# A nanobody against the Microcystis HicB antitoxin

The target is a type II toxin-antitoxin system HicB family antitoxin from Microcystis.

Target sequence: MNPTTDDFNGFSINIFQDEERDWIAYLVEMPSVSAFADSPQTALNQLILAWEGVKESYRQHGEEIPHLAMTKN

Starting nanobody, numbered sequentially rather than by an antibody scheme: EVQLVESGGGVVQPGGSLRLSCAASGFSLGDYNLYWYRQAAGIERELIASIRVNDKADYVDSVKGRFTISRDNSENTMYLQMNSLRAEDTGLYYCATVALIDNEPRKVWGQGTLVTVSS

Backbone model:
Amino acid sequence: MNPTTDDFNGFSINIFQDEERDWIAYLVEMPSVSAFADSPQTALNQLILAWEGVKESYRQHGEEIPHLAMTKN
Amino acid sequence: EVQLVESGGGVVQPGGSLRLSCAASGFSLGDYNLYWYRQAAGIERELIASIRVNDKADYVDSVKGRFTISRDNSENTMYLQMNSLRAEDTGLYYCATVALIDNEPRKVWGQGTLVTVSS
């Protein structure tokens, strides 16, 4: 029982159901990384893909991939 | 304010092509996954294509090879190139994303643009 989806570089995940009964998943400290789906598991899977896309974009631009460790304490 | 606005719909014969645009305002669309949906009369919206921040795209089988999703971040606009159109492609086409509204992630839909494929 080792979730393969936990490596978000220290960012926290929130998942909630909106008023149209869709599920929204996002990184709390970087909420532009987000996705939606008709179930919470699918929304989480889409969030994982969204995060992979963001990381790849940073790599393509030669930038350091964001991580929450920049927040002290 | 945060908006998506679709354009480019119209009437076209089978086998024809259309290019839909989805212009974003109030946010930078390059920071988000983006989606195209369509809705034929009397049925629920159907996801047909998506594009990720890294420009990788996914398509449902019914449009794969005929439709191409793309994005121009400098124009803050997403596109759907639709080729080899068929009568069953008729419907309202919507773009969608999750964007920050008052620092909270919320779904954003455009108003839809109508595509009619008929002889």
């Amino acid at each position: 029982m080792n979730p393969t989806t936990d490596d978000f570089n220290g960012f926290s995940i929130n998942i909630f159901q909106d008023e149209e009964r869709d599920w929204i998943a996002y990184l709390v400290e970087m909420p532009s990384v987000s996705a939606f789906a008709d179930s919470p598991q699918t929304a989480l899977n889409q969030l994982i893909l969204a995060w992979e896309g963001v990381k790849e974009s940073y790599r393509q631009h030669g930038e350091e991939i964001p991580h929450l460790a920049m927040t002290k304490n | 304010e945060v908006q998506l606005v679709e354009s480019g719909g119209g009437v076209v014969q089978p086998g024809g092509s259309l290019r839909l645009s989805c212009a974003a305002s109030g946010f930078s669309l390059g920071d988000y996954n983006l989606y195209w949906y369509r809705q034929a009369a009397g049925i629920e919206r159907e996801l047909i294509a998506s594009i990720r921040v890294n420009d990788k795209a996914d398509y449902v089988d019914s449009v794969k090879g005929r439709f191409t999703i793309s994005r121009d971040n400098s124009e803050n606009t997403m596109y759907l190139q639709m080729n080899s159109l068929r009568a069953e492609d008729t419907g309202l086409y919507y773009c969608a994303t999750v964007a920050l509204i008052d620092n909270e992630p919320r779904k954003v839909w455009g108003q839809g643009t109508l595509v009619t494929v008929s002889s």

Every structure and outcome here is a computed view of the interface, not a laboratory measurement.

## CDR3 and CDR1 at the target's strands and loops

The first mutant is Asp31→Tyr + Leu100→Ala + Lys107→Ser. In the nanobody, Asp31 grazes target Ser32, Leu100 rests on target Pro31, and Lys107 forms salt bridges with target Asp18, Glu20 and Asp22 while lying against Phe36. The mutant shows greatly reduced predicted binding, and no reliable binding pose emerges. Removing a positive charge from an acidic cluster is a plausible cause, although the three mutations cannot be separated.

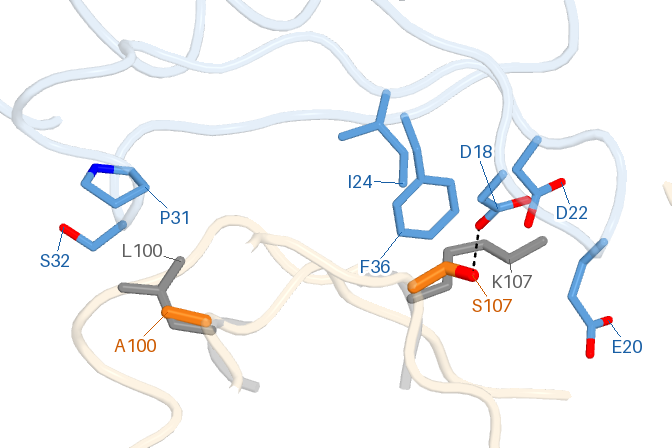
Lys107→Ser and Leu100→Ala near target Asp18, Glu20, Asp22 and Pro31, with old side chains gray, new ones orange and target residues blue. These views use one predicted model apiece and draw its polar contacts as dashes; the text counts only contacts that most of the models share.

Next, again from the starting design, comes Asp31→Tyr + Asn33→Thr + Pro105→Met. Asp31 lies by target Ser32, Asn33 meets target Ala50, and Pro105 sits against target Ile24 and Tyr26. The prediction flags this mutant as probably tighter, and it becomes the working design. Met105 reaches target Phe16, Tyr26 and Pro31, while Tyr31 and Thr33 make only glancing contacts and Leu100 eases off target Pro31. Flexible, nonpolar methionine may suit this aromatic patch, though its contribution is not isolated.

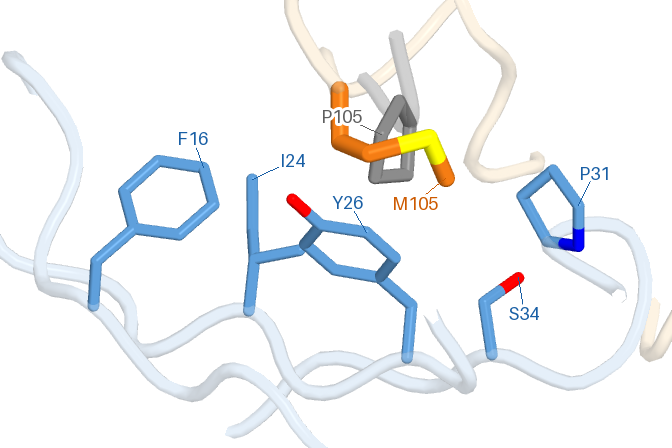
Pro105→Met beside target Phe16, Ile24, Tyr26 and Pro31.

Tyr31→Phe removes a hydroxyl from a CDR1 residue that skims target Ser32. It leaves predicted binding essentially unchanged, so Tyr31 stays. Phenylalanine makes the same faint contact, suggesting that the hydroxyl matters little.

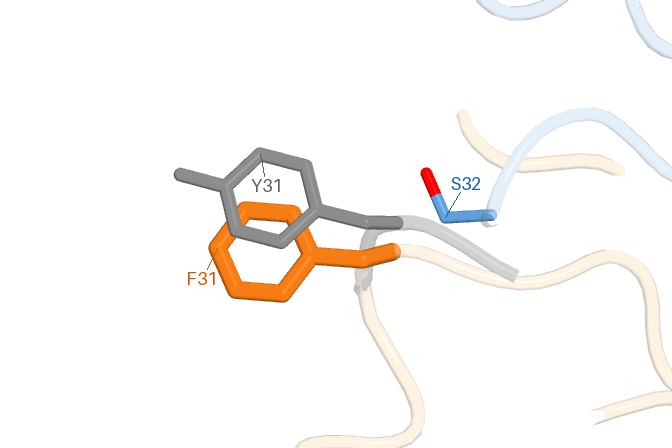
Tyr31→Phe beside target Ser32.

Arg106→Ile + Lys107→Arg changes neighbours in CDR3. Arg106 brushes target Ile24, and Lys107 pairs with the acidic cluster. This mutant shows sharply reduced binding in the model and is dropped, with no dependable pose to inspect. Position 107 is still positive, so charge there does not appear sufficient. Arginine's broader tip may fit poorly, or losing Arg106 may matter.

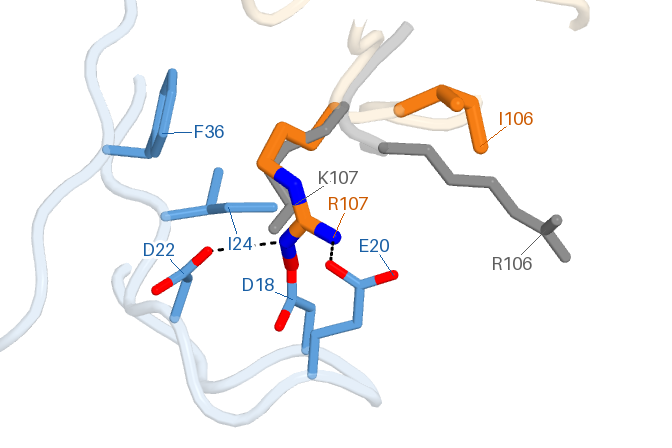
Arg106→Ile and Lys107→Arg near target Asp18, Glu20, Asp22 and Ile24.

Now consider Tyr31→Glu + Tyr35→His + Met105→Gly. Tyr31 grazes target Ser32, Tyr35 leans on target Phe36, and Met105 covers the aromatic patch. The combination is flagged as probably far looser than the working design and is set aside. Its placement is uncertain, but it plausibly gives up nonpolar packing at two sites while adding negative charge near an acidic target.

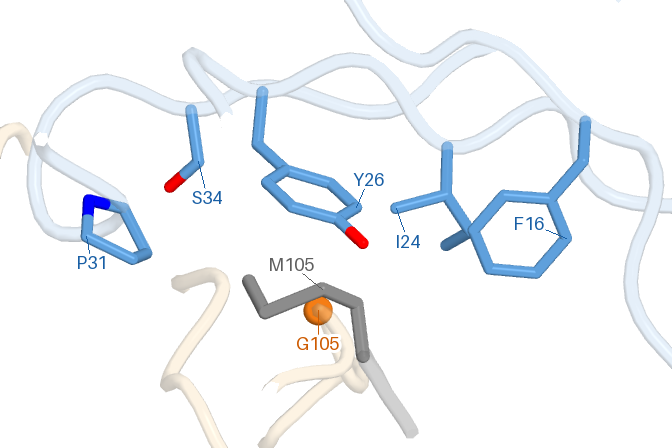
Met105→Gly beside target Phe16, Tyr26 and Pro31.

Met105→Tyr alone replaces the side chain lying against target Phe16, Tyr26 and Pro31. It greatly weakens predicted binding, so methionine stays. Tyrosine keeps target Tyr26 and Pro31 but trades Phe16 for Ser34. A rigid ring with a polar tip probably cannot follow this surface as methionine does: an aromatic patch need not prefer an aromatic partner.

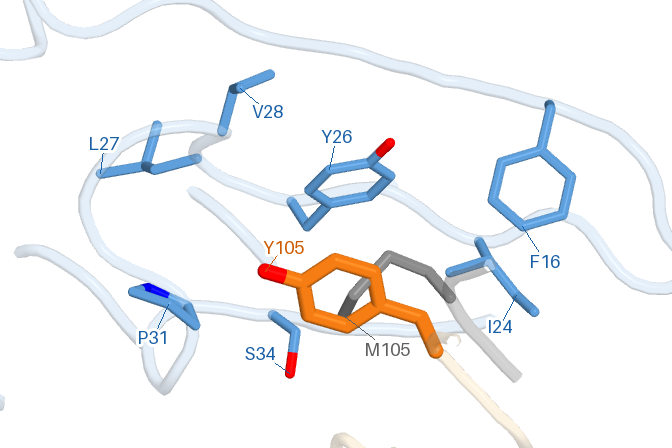
Met105→Tyr among target Phe16, Tyr26, Pro31 and Ser34.

Ala99→Leu enlarges a CDR3 residue that has no consistent contact with the target. The mutant shows improved predicted binding and becomes the working design. Leu99 makes no steady contact either, although nanobody Arg52 now also meets target Ala50. The contacts do not explain the gain well, and an indirect effect on loop shape is only a possibility.

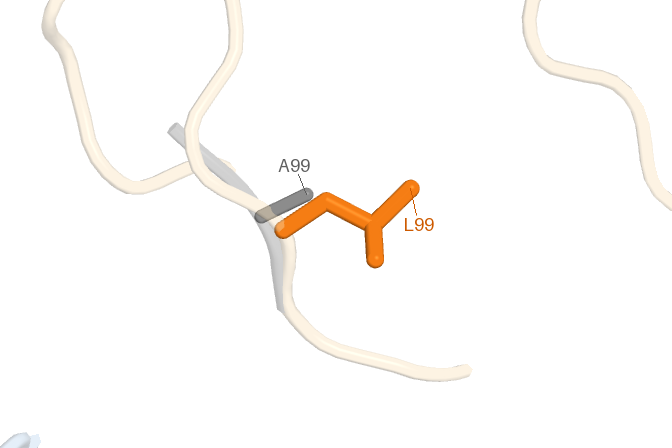
Ala99→Leu, with no target residue near enough to draw.

## CDR2, its neighbours and the target's helical face

In Asp58→Lys + Thr97→Asp, both original residues make light contact, Asp58 with target Leu49 and Thr97 with target Phe36. The prediction marks the pair as probably looser, and it is not kept. Lys58 only brushes target Gln46 and Leu49, Asp97 has no lasting contact, and nanobody Arg52 loses target Ala50. A carboxylate near a nonpolar ring may be costly, as may the charge reversal at position 58.

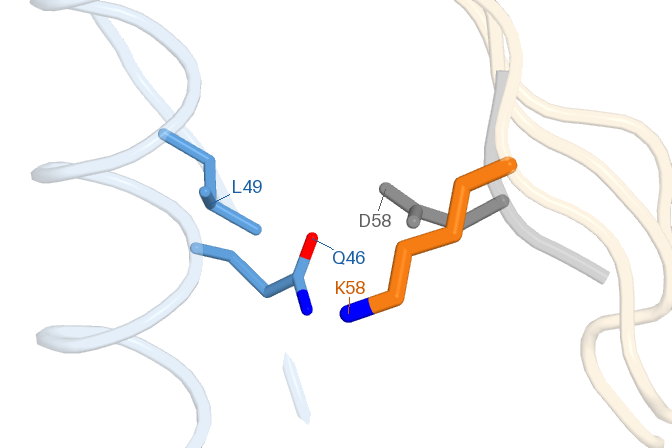
Asp58→Lys beside target Gln46 and Leu49.

Tyr32→Gly + Arg52→Gln + Lys107→Ser involves all three CDRs. Tyr32 rests on target Ser32, Arg52 on target Leu49 and Ala50, and Lys107 in the acidic cluster. Together the mutations severely weaken modelled binding and are discarded. No trustworthy pose remains, perhaps because packing and salt bridges are removed at once.

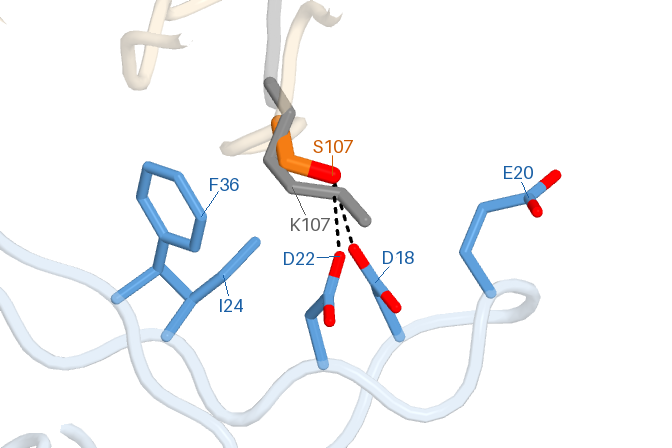
Lys107→Ser near target Asp18, Glu20, Asp22 and Phe36.

The next mutant is Tyr32→Phe + Asn54→Thr + Thr97→Ile. Tyr32 contacts target Ser32, Asn54 lies on target Gly53 and Glu56, and Thr97 skims target Phe36. It shows much reduced predicted binding, and the working design stands. The new residues keep those contacts, Thr54 adds target Ser57, and nanobody Val98 gains a backbone hydrogen bond to target Ser34. Nanobody Arg52 loses target Ala50, but the contacts hardly account for so large a drop.

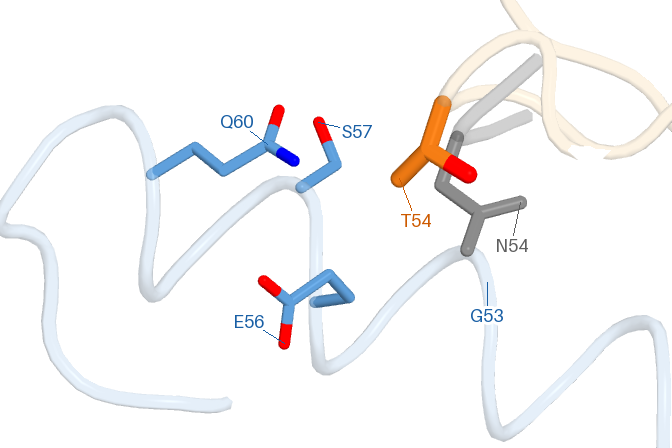
Asn54→Thr beside target Gly53, Glu56, Ser57 and Gln60.

Lys56→Arg alters a CDR2 residue with no stable partner on the target. Its predicted binding is probably indistinguishable from that of the working design, which keeps lysine. Arg56 does form a salt bridge with target Glu56, and nanobody Asn54 hydrogen-bonds to the same glutamate, while Arg52 loses target Ala50. The new polar contacts may only repay the cost of displacing water.

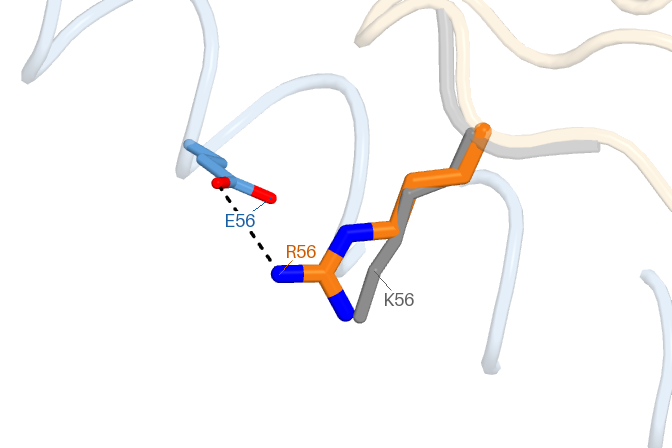
Nanobody Lys56→Arg beside target Glu56.

Take Thr33→Trp + Val53→Phe + Asn54→Ser. Thr33 lightly touches target Ser34 and Ala50, Val53 meets target Val54, and Asn54 meets target Gly53 and Glu56. The combination greatly weakens predicted binding and is left behind. Trp33 reaches target Ala35, Gln46 and Leu49, hydrogen-bonding to the Gln46 backbone. Phe53 spreads over target Gly53, Val54 and Ser57, while Ser54 disengages. The two large rings may disturb the fit against the helix even as they touch more of it.

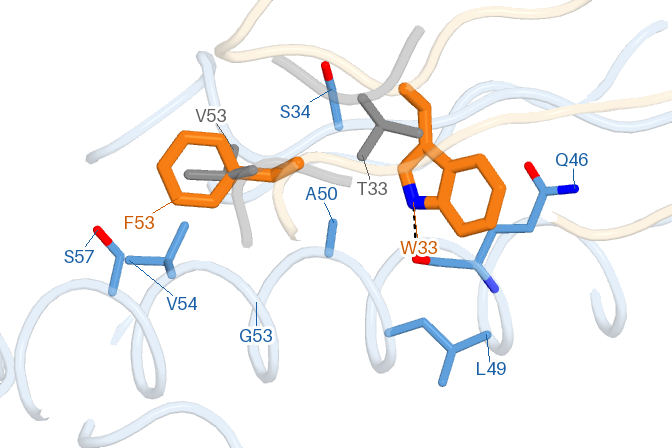
Thr33→Trp and Val53→Phe near target Gln46, Leu49, Gly53, Val54 and Ser57.

Ser28→Asn + Arg52→Tyr changes a CDR1 residue without steady contacts and the arginine lying across target Leu49 and Ala50. This mutant shows improved computed binding and becomes the working design. Asn28 remains uninvolved, Tyr52 covers the same two target residues, and nanobody Val98 picks up target Ala35. An uncharged ring plausibly suits this nonpolar spot better than arginine, although neither mutation is tested alone.

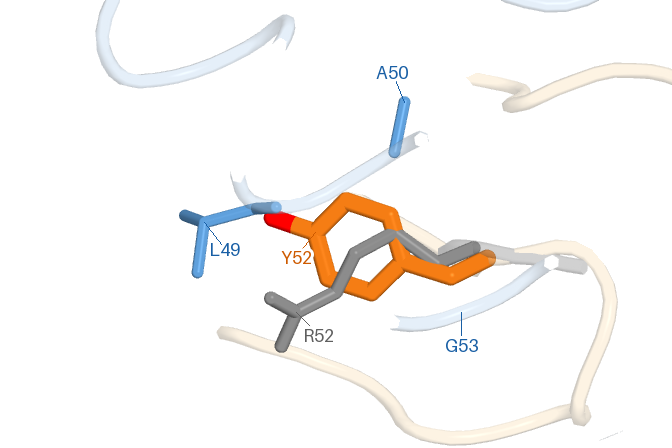
Arg52→Tyr beside target Leu49, Ala50 and Gly53.

## Around target Phe36

In Val53→Gln + Val98→Ile, the first valine touches target Val54 and the second lies along target Ser34, Ala35 and Phe36. The model flags the pair as probably looser, so both valines stay. Gln53 adds target Gly53, Ile98 adds target Ile24, and nanobody Thr33 and Tyr35 gain hydrogen bonds to the target. These additions do not explain the loss. A polar amide on a nonpolar surface, or crowding at position 98, might outweigh them.

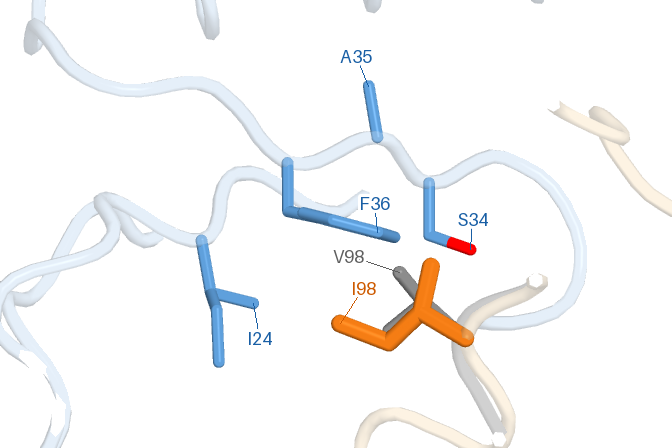
Val98→Ile beside target Ile24, Ser34, Ala35 and Phe36.

Leu100→Asp + Lys107→Asp replaces a leucine that now only grazes target Pro31 and the lysine paired with target Asp18, Glu20 and Asp22. It weakens predicted binding drastically and is not adopted. The mutant cannot be placed with confidence. Repulsion between Asp107 and the target's carboxylates is a likely contributor.

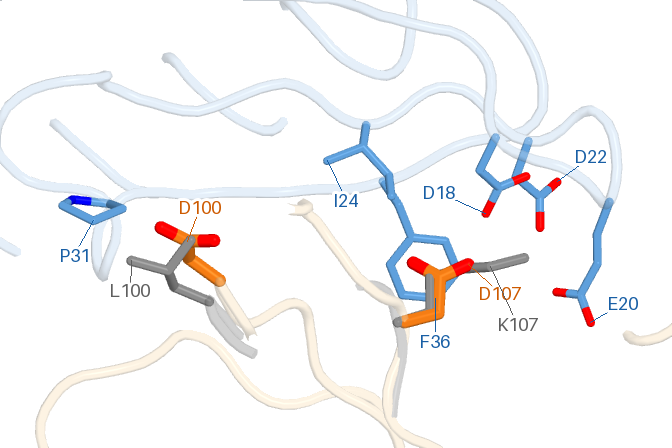
Leu100→Asp and Lys107→Asp, laid onto the earlier design's pose, near target Asp18, Glu20, Asp22 and Pro31.

Tyr32→Ser + Ala96→Tyr + Val98→Ser changes three packing residues: Tyr32 on target Ser32, Ala96 on target Phe36, and Val98 along target Ser34 to Phe36. The mutant shows far weaker predicted binding and is not carried forward. With no reliable pose, the reason is conjecture, but the serines may remove packing while Tyr96 crowds target Phe36.

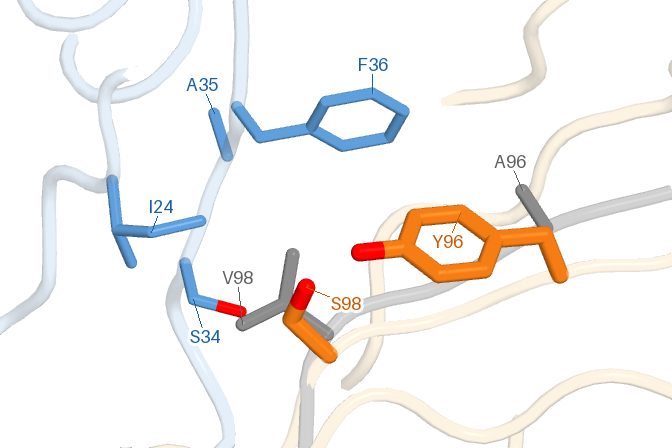
Ala96→Tyr and Val98→Ser near target Ile24, Ser34, Ala35 and Phe36.

## The interface as a whole

The best design carries Ser28→Asn + Asp31→Tyr + Asn33→Thr + Arg52→Tyr + Ala99→Leu + Pro105→Met. Its interface is modelled with confidence, and it is predicted to bind far better than the starting nanobody.

Final sequence: EVQLVESGGGVVQPGGSLRLSCAASGFNLGYYTLYWYRQAAGIERELIASIYVNDKADYVDSVKGRFTISRDNSENTMYLQMNSLRAEDTGLYYCATVLLIDNEMRKVWGQGTLVTVSS

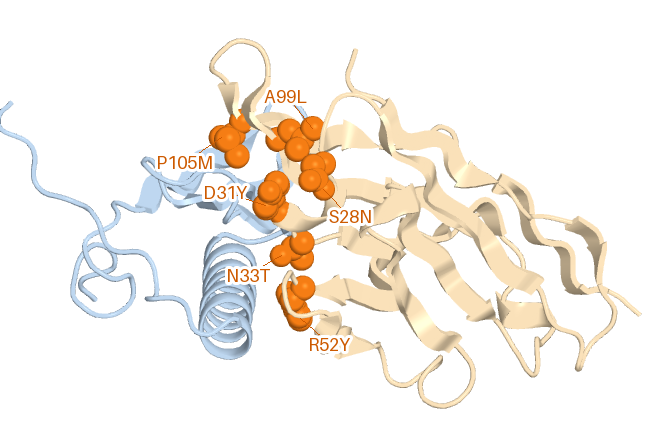
The final complex, with the target pale blue, the nanobody pale orange and side chains that differ from the start as orange spheres.

The predictions favor a binder that surrounds target Phe36 with aromatic residues (Tyr35, Tyr37 and Trp109) and compact nonpolar ones (Ala96 and Val98). They also favor Lys107 facing target Asp18, Glu20 and Asp22. Every mutant lacking this lysine fares far worse, although it is never changed alone.

At target Phe16, Tyr26 and Pro31, flexible Met105 is preferred to tyrosine. Along the helix, the favored binder offers the ring of Tyr52 to target Leu49 and Ala50, followed by the modestly sized Val53 and Asn54. Its Tyr32 stays against target Ser32, and Leu99 appears to help without steady contact.

The predictions argue against acidic residues facing the acidic cluster, against cutting packing residues down to glycine or serine, and against large rings at binder positions 33, 53 and 96, though these warnings all rest on combined mutations. They favor side chains matched to the local shape and charge over those that merely add contacts.